# Designing a minibinder against acyloxyacyl hydrolase

The target is acyloxyacyl hydrolase from Hylemonella gracilis: MCLREFRLHRLLHSIERLALVGLLVCMSGPAWAFDVQMGLGMANFAEDEGSSVSLEVGQGNWQAGVSYSQAYTSSRNLPVWRGYEVAMAGFGYRNPMENLTTYVRGGLLWLVDTEQIFKRDSNPGRFLLIGIEAPLLKTHSNGVLKVALEGGSMGKGAELRTGEEVGHGFLSQALLKWAF

The starting binder has 64 residues: DEMSEVLQRILAVAQQVAKQMEERAKNTKDPEEKEFAENAKQRAESLAEFVRMLLRINDALQSQ

Co-folded model of the target and the binder:
Amino acid sequence: MCLREFRLHRLLHSIERLALVGLLVCMSGPAWAFDVQMGLGMANFAEDEGSSVSLEVGQGNWQAGVSYSQAYTSSRNLPVWRGYEVAMAGFGYRNPMENLTTYVRGGLLWLVDTEQIFKRDSNPGRFLLIGIEAPLLKTHSNGVLKVALEGGSMGKGAELRTGEEVGHGFLSQALLKWAF
Amino acid sequence: DEMSEVLQRILAVAQQVAKQMEERAKNTKDPEEKEFAENAKQRAESLAEFVRMLLRINDALQSQ
């Protein structure tokens, strides 16, 4: 199995795990008061492009969430197969408005050296993001499809064996979310 | 393909959860538990609907 197939395998199993955890949250009492949503996203960890899957739970104006992302260093004049994984966990505050919701969220960020390219790391790092999300449609089962854009900062990251830094700087995402 | 296999496993679990919550809602005497089970059933059905949508998209991409 080549590295590309291995990374796809890990992403798909992360999607599965987060979906199942979301179901478990729905089955927890008094879980009928919790909002639960999954996200699939495209991210930029500074100049590193990536993809993400996330799970968020919320109650009232508060939310908590976790995410798993794969990031590539291909734009850094490094070998194409150089990459790393990012885990994030945190909480936030959301402000619903007429047609959209604004939010702020922050927490801890872990860089995972799956390809053995880090010289050193400063895990856990931190992140702070602001964002907006808006509903696109509501289904017969009361599921809601949403889009979201978020941006902010992250750090302290890791140093690659080449001396370059990852996991520090501007962080942005575009997400498709399903509330269920 | 691996995508379809993963999505079908999620779908199967969501459908099983919905069925279990339906039975729980029918069999309980506690109104609070009944409301909880009915809500959990509907949310599991919503996840199943999303996963079916993803399966259709994946099948369409496979046939290009």

The binder's first helix lies along a target helix running from His9 to Met27. Its second helix reaches from target Leu23 and Met27 across to Trp178, Phe180 and a polar patch around Ser141. All structures and outcomes here come from computation, and no affinity has been measured. Each design alters the best binder so far, called the incumbent.

1. What happens on changing alanine 44 to aspartate and glutamate 49 to asparagine? Predicted affinity falls sharply, and the model finds no reliable placement. In the incumbent, Ala44 grazes target Leu23, while Glu49 hydrogen-bonds to target Thr139 and Ser141. A charge beside leucine may be costly, and asparagine may be too short to keep those bonds, but the effects cannot be separated.

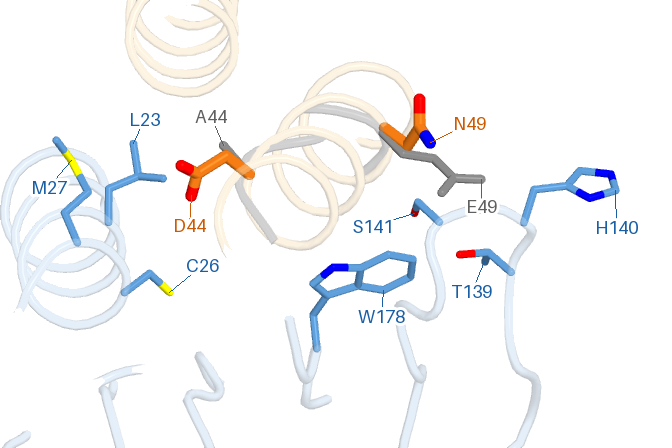
Aspartate 44 and asparagine 49 are overlaid on the earlier pose near target Leu23, Thr139 and Ser141, with old side chains gray, new ones orange and target residues blue. In every panel, a dashed line is a polar contact in that particular model; the text counts only contacts that most of the models share.

2. How does alanine 14 to tryptophan fare? It underperforms badly in silico. Binder Ala14, on the first helix, only brushes target Leu23, and with tryptophan no convincing complex emerges. The large indole ring probably has too little room.

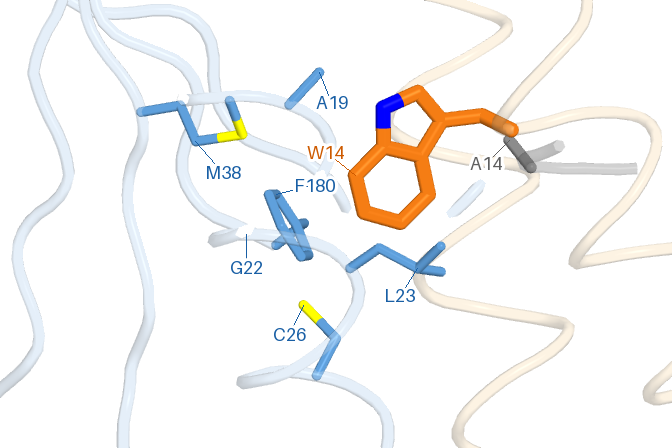
Alanine 14 to tryptophan is shown with target Ala19, Leu23 and Cys26.

3. Does aspartate 59 to glutamate make a difference? It is computed to be favorable, and this design becomes the incumbent. Neither side chain keeps a lasting contact with the target. Elsewhere, binder Met53 gains packing against target Trp178 and binder Phe36 loses target Ser28, but these shifts do not clearly explain the gain.

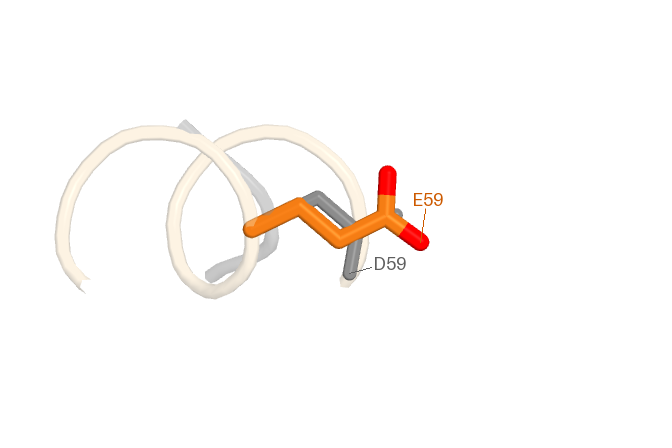
Aspartate 59 to glutamate is shown, with no target residue close enough to draw.

4. What about alanine 14 to glycine with phenylalanine 36 to glutamine? The design is less likely to bind, by the model. Position 14 still skims target Leu23. Binder Phe36 rests against target Met27, Gly29 and Pro30, whereas glutamine meets target Trp32 instead. Glycine may loosen the helix, or the missing ring may matter.

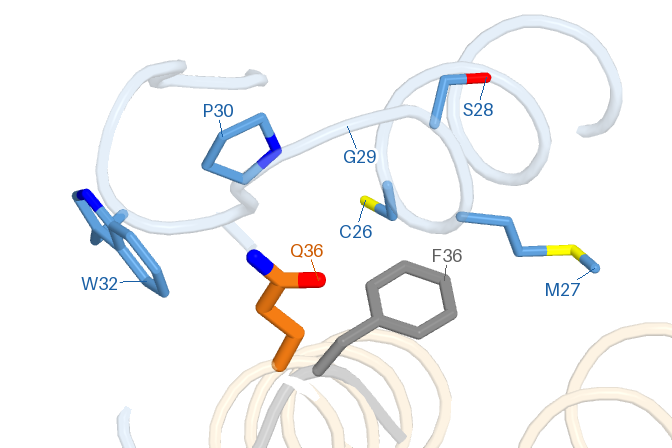
Phenylalanine 36 to glutamine appears beside target Met27, Pro30 and Trp32.

5. What follows from methionine 3 to alanine and glutamate 45 to valine? Predicted affinity rises, and both substitutions carry forward. Alanine keeps methionine's contact with target Leu12, suggesting that a short side chain suffices, while position 45 stays at the fringe of target Ser141. Binder Met53 loses target Trp178. The contacts offer no clear cause, and neither substitution can take sole credit.

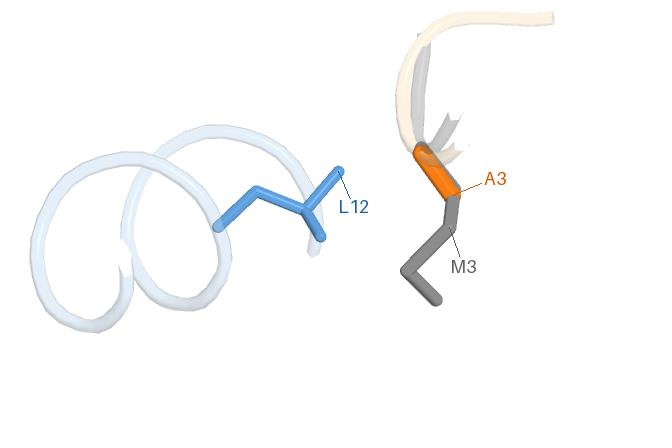
Methionine 3 to alanine is shown next to target Leu12.

6. How does the model treat phenylalanine 36 to histidine? Predicted affinity is essentially unchanged, so the incumbent stays. Histidine retains target Pro30 but gives up Met27 and Gly29, while binder Met53 regains target Trp178. A smaller, more polar aromatic ring seems adequate against this target loop.

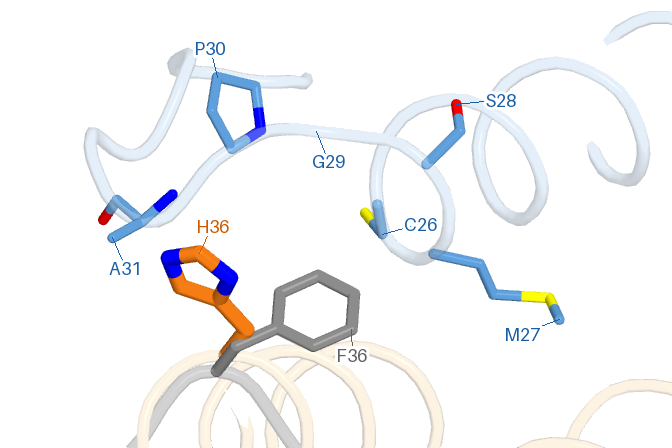
Phenylalanine 36 to histidine appears with target Met27, Gly29 and Pro30.

7. What does valine 6 to histidine do? It is computed to be strongly unfavorable. Binder Val6 nestles against target Leu12 and Glu16. Histidine keeps Leu12, adds target His13 and hydrogen-bonds to Glu16, while contacts shift along the binder's second helix. The added bond does not rescue the design, perhaps because the bulkier ring disturbs the seating of both helices.

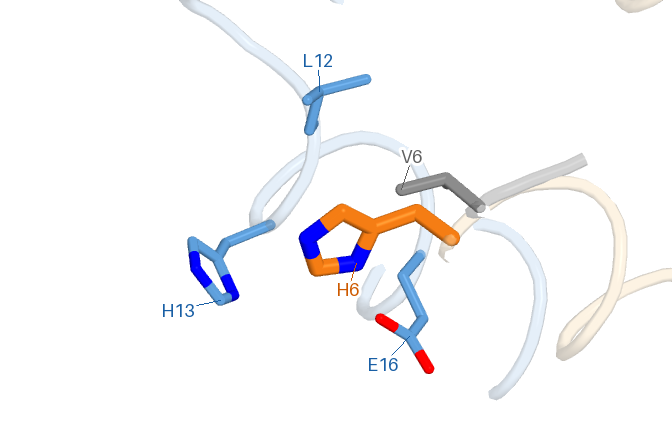
Valine 6 to histidine is shown among target Leu12, His13 and Glu16.

8. Where does alanine 14 to leucine lead? Predicted affinity falls steeply. Alanine's light touch on target Leu23 gives way to a complex the model cannot settle. Since leucine and tryptophan each do this alone, the likely limit is space, however well their hydrophobicity suits the surface.

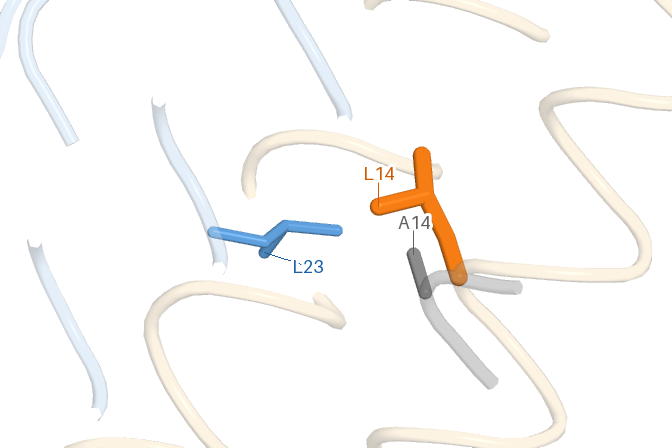
Alanine 14 to leucine appears beside target Leu23.

9. What comes of phenylalanine 36 to leucine plus glutamine 42 to glutamate? The pair underperforms the incumbent in silico. Of the ring's partners, leucine keeps only target Pro30. Binder Gln42 touches target Ser141 and hydrogen-bonds to its backbone, whereas glutamate bonds to target Asn142. Histidine loses the same contacts as leucine without penalty, so the cost may lie in lost aromatic character or the new negative charge.

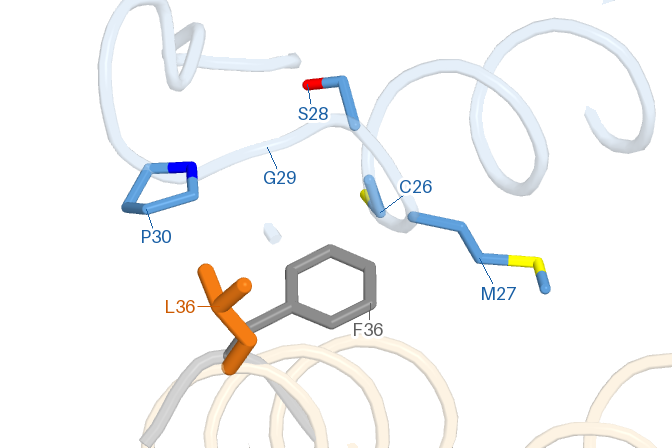
Phenylalanine 36 to leucine is shown with target Met27, Gly29 and Pro30.

10. How do serine 46 to threonine and leucine 47 to methionine perform? Together they are computed to be unfavorable. Binder Ser46 hydrogen-bonds with target Gly143 and Trp178; threonine bonds to target Ser141 instead, which binder Gln42 stops packing against. Methionine preserves leucine's contacts with target Leu23 and Phe180 and adds Ala19. The redirected bonds or methionine's flexibility could outweigh that extra packing.

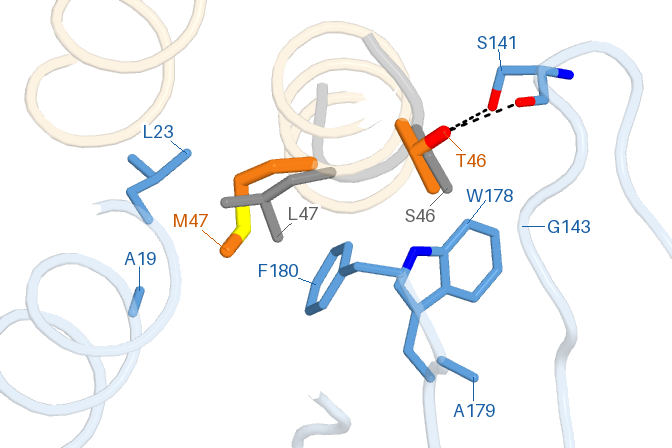
Serine 46 to threonine and leucine 47 to methionine appear with target Leu23, Ser141, Trp178 and Phe180.

11. What is the effect of valine 13 to alanine with glutamine 42 to arginine? This design outperforms the incumbent in silico and replaces it. Alanine gives up valine's packing against target Leu20, and arginine trades glutamine's hydrogen bond for glancing contact with target Ser141 and Asn142. Binder Ala14 now sits against target Leu23. The first helix may be settling closer, though neither substitution is tested alone.

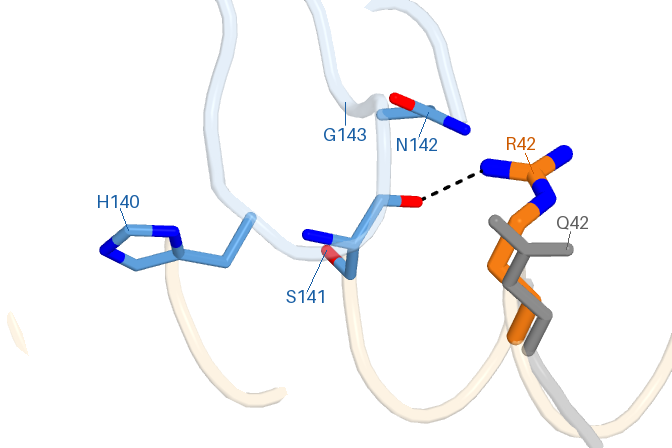
Glutamine 42 to arginine is shown near target Ser141 and Asn142.

12. What if the design changes serine 46 to phenylalanine and phenylalanine 50 to leucine? It is far less likely to bind, by the model, and has no dependable bound structure. In the incumbent, Ser46 hydrogen-bonds to target Trp178 and touches target Phe180, while Phe50 leans on that same tryptophan. A ring at position 46 removes the hydroxyl and may crowd the site, although the leucine could also contribute.

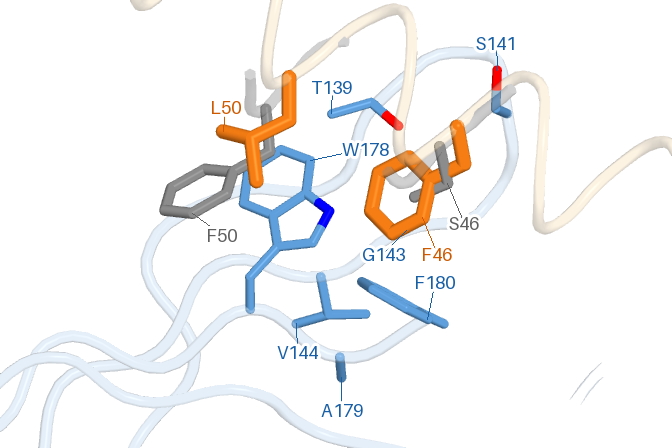
Serine 46 to phenylalanine and phenylalanine 50 to leucine appear with target Trp178 and Phe180.

13. How about alanine 3 to methionine and alanine 13 to methionine? Predicted affinity falls. Position 3 contacts target Leu12 either way, and binder Met13 packs against target Leu20, which alanine scarcely reaches. Long, flexible side chains may cost more to order than these contacts repay, but their shares are unknown.

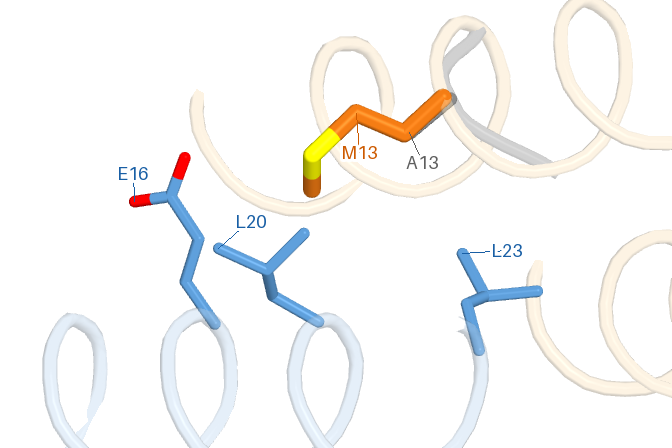
Alanine 13 to methionine is shown with target Glu16, Leu20 and Leu23.

14. What results from leucine 47 to alanine? The design underperforms by a wide margin in silico. Binder Leu47 spans target Leu23 and Phe180, whereas alanine reaches only Phe180. Among other shifts, binder Arg43 loses its bond to the target Phe180 backbone, and binder Val6 loses target Leu12. Leucine probably fills a hydrophobic gap that steadies the wider interface.

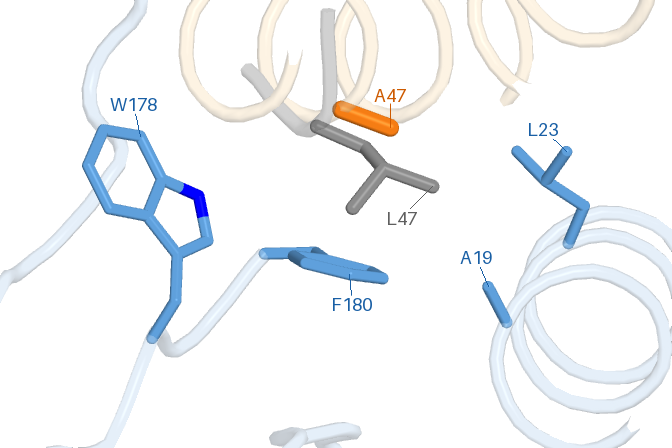
Leucine 47 to alanine appears with target Leu23 and Phe180.

15. Does phenylalanine 50 to methionine alter the prediction? Computed affinity holds about level, and the incumbent remains. Both side chains lie against target Trp178. Methionine's sulfur often pairs well with aromatic rings, which may let it stand in here.

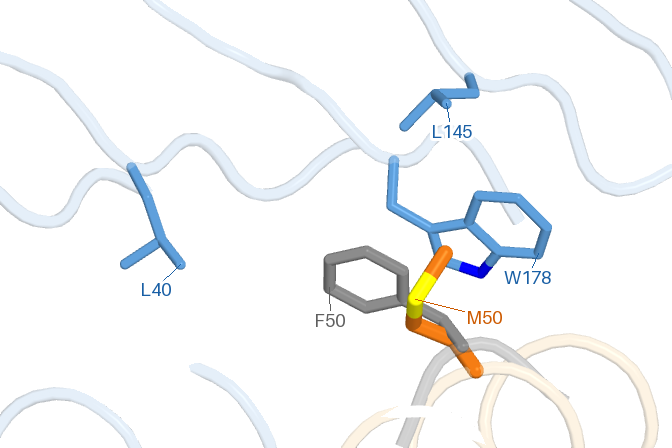
Phenylalanine 50 to methionine is shown with target Leu40, Leu145 and Trp178.

16. How do valine 6 to leucine and phenylalanine 50 to leucine turn out? They are computed to be highly unfavorable, leaving the binder's placement uncertain. In the incumbent, Val6 meets target Leu12 and Glu16, and Phe50 meets target Trp178. Both replacements are hydrophobic, so shape is the likelier problem. Crowding at position 6 would fit the histidine result, but leucine 50 is never tested alone.

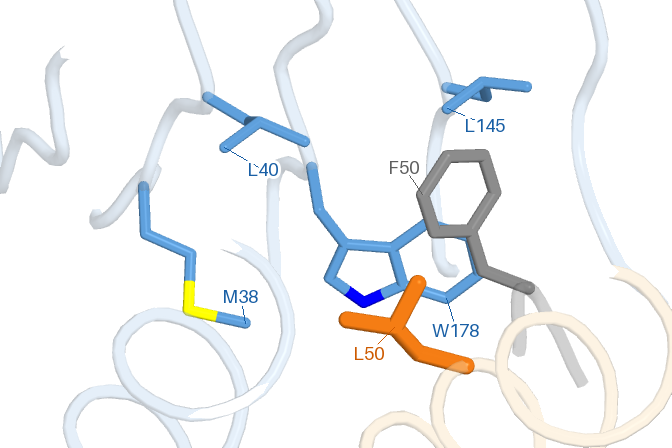
Phenylalanine 50 to leucine appears with target Leu40, Leu145 and Trp178.

17. What happens with valine 17 to methionine and arginine 43 to glutamate? Predicted affinity falls a long way, and no trustworthy complex results. Binder Val17 contacts target Leu23 and Met27, while binder Arg43 hydrogen-bonds to the backbone of target Phe34 and Phe180. Glutamate's side chain cannot donate such bonds, a plausible cause, though methionine may also fit poorly.

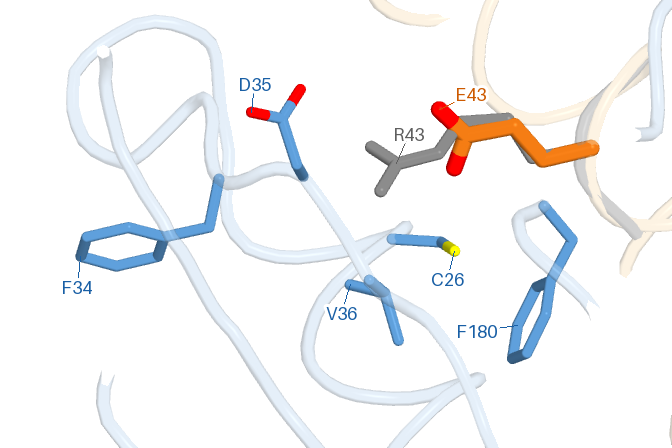
Arginine 43 to glutamate is overlaid on the earlier pose near target Cys26, Phe34 and Phe180.

The best design overall is design 11: DEASEVLQRILAAAQQVAKQMEERAKNTKDPEEKEFAENAKRRAVSLAEFVRMLLRINEALQSQ

It carries methionine 3 to alanine, valine 13 to alanine, glutamine 42 to arginine, glutamate 45 to valine and aspartate 59 to glutamate. It far outperforms the starting binder in silico, and its interface is confidently predicted.

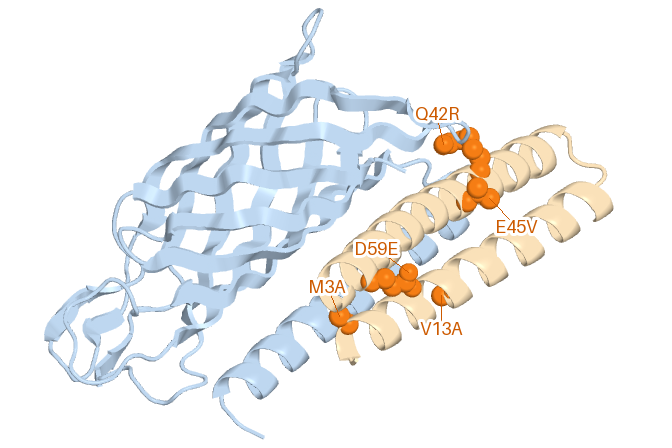
The final complex shows the target in pale blue and the binder in pale orange, with side chains that differ from the start as orange spheres.

On the binder's first helix, the predictions favor compact nonpolar side chains: alanine at 3, 13 and 14, and valine at 6 and 17, facing the target surface from Leu12 to Met27. Binder Glu2 bonds to target His9 and His13, binder Arg9 forms a salt bridge with target Glu16, and binder Ile10 touches target Glu16 and Ala19, though these positions are never varied.

On the second helix, the predictions favor Leu47 bridging target Leu23 and Phe180, Arg43 bonding to the target backbone, and a small Ser46 bonding to target Trp178. Binder Glu49 supplies bonds to target Thr139 and Ser141. Position 36 accepts phenylalanine or histidine, and position 50 phenylalanine or methionine. The clearest things to avoid, by the model, are bulk at 14, histidine at 6 and alanine at 47. Paired substitutions also caution against acidic residues at 43 or 44, a large ring at 46 and leucine at 50.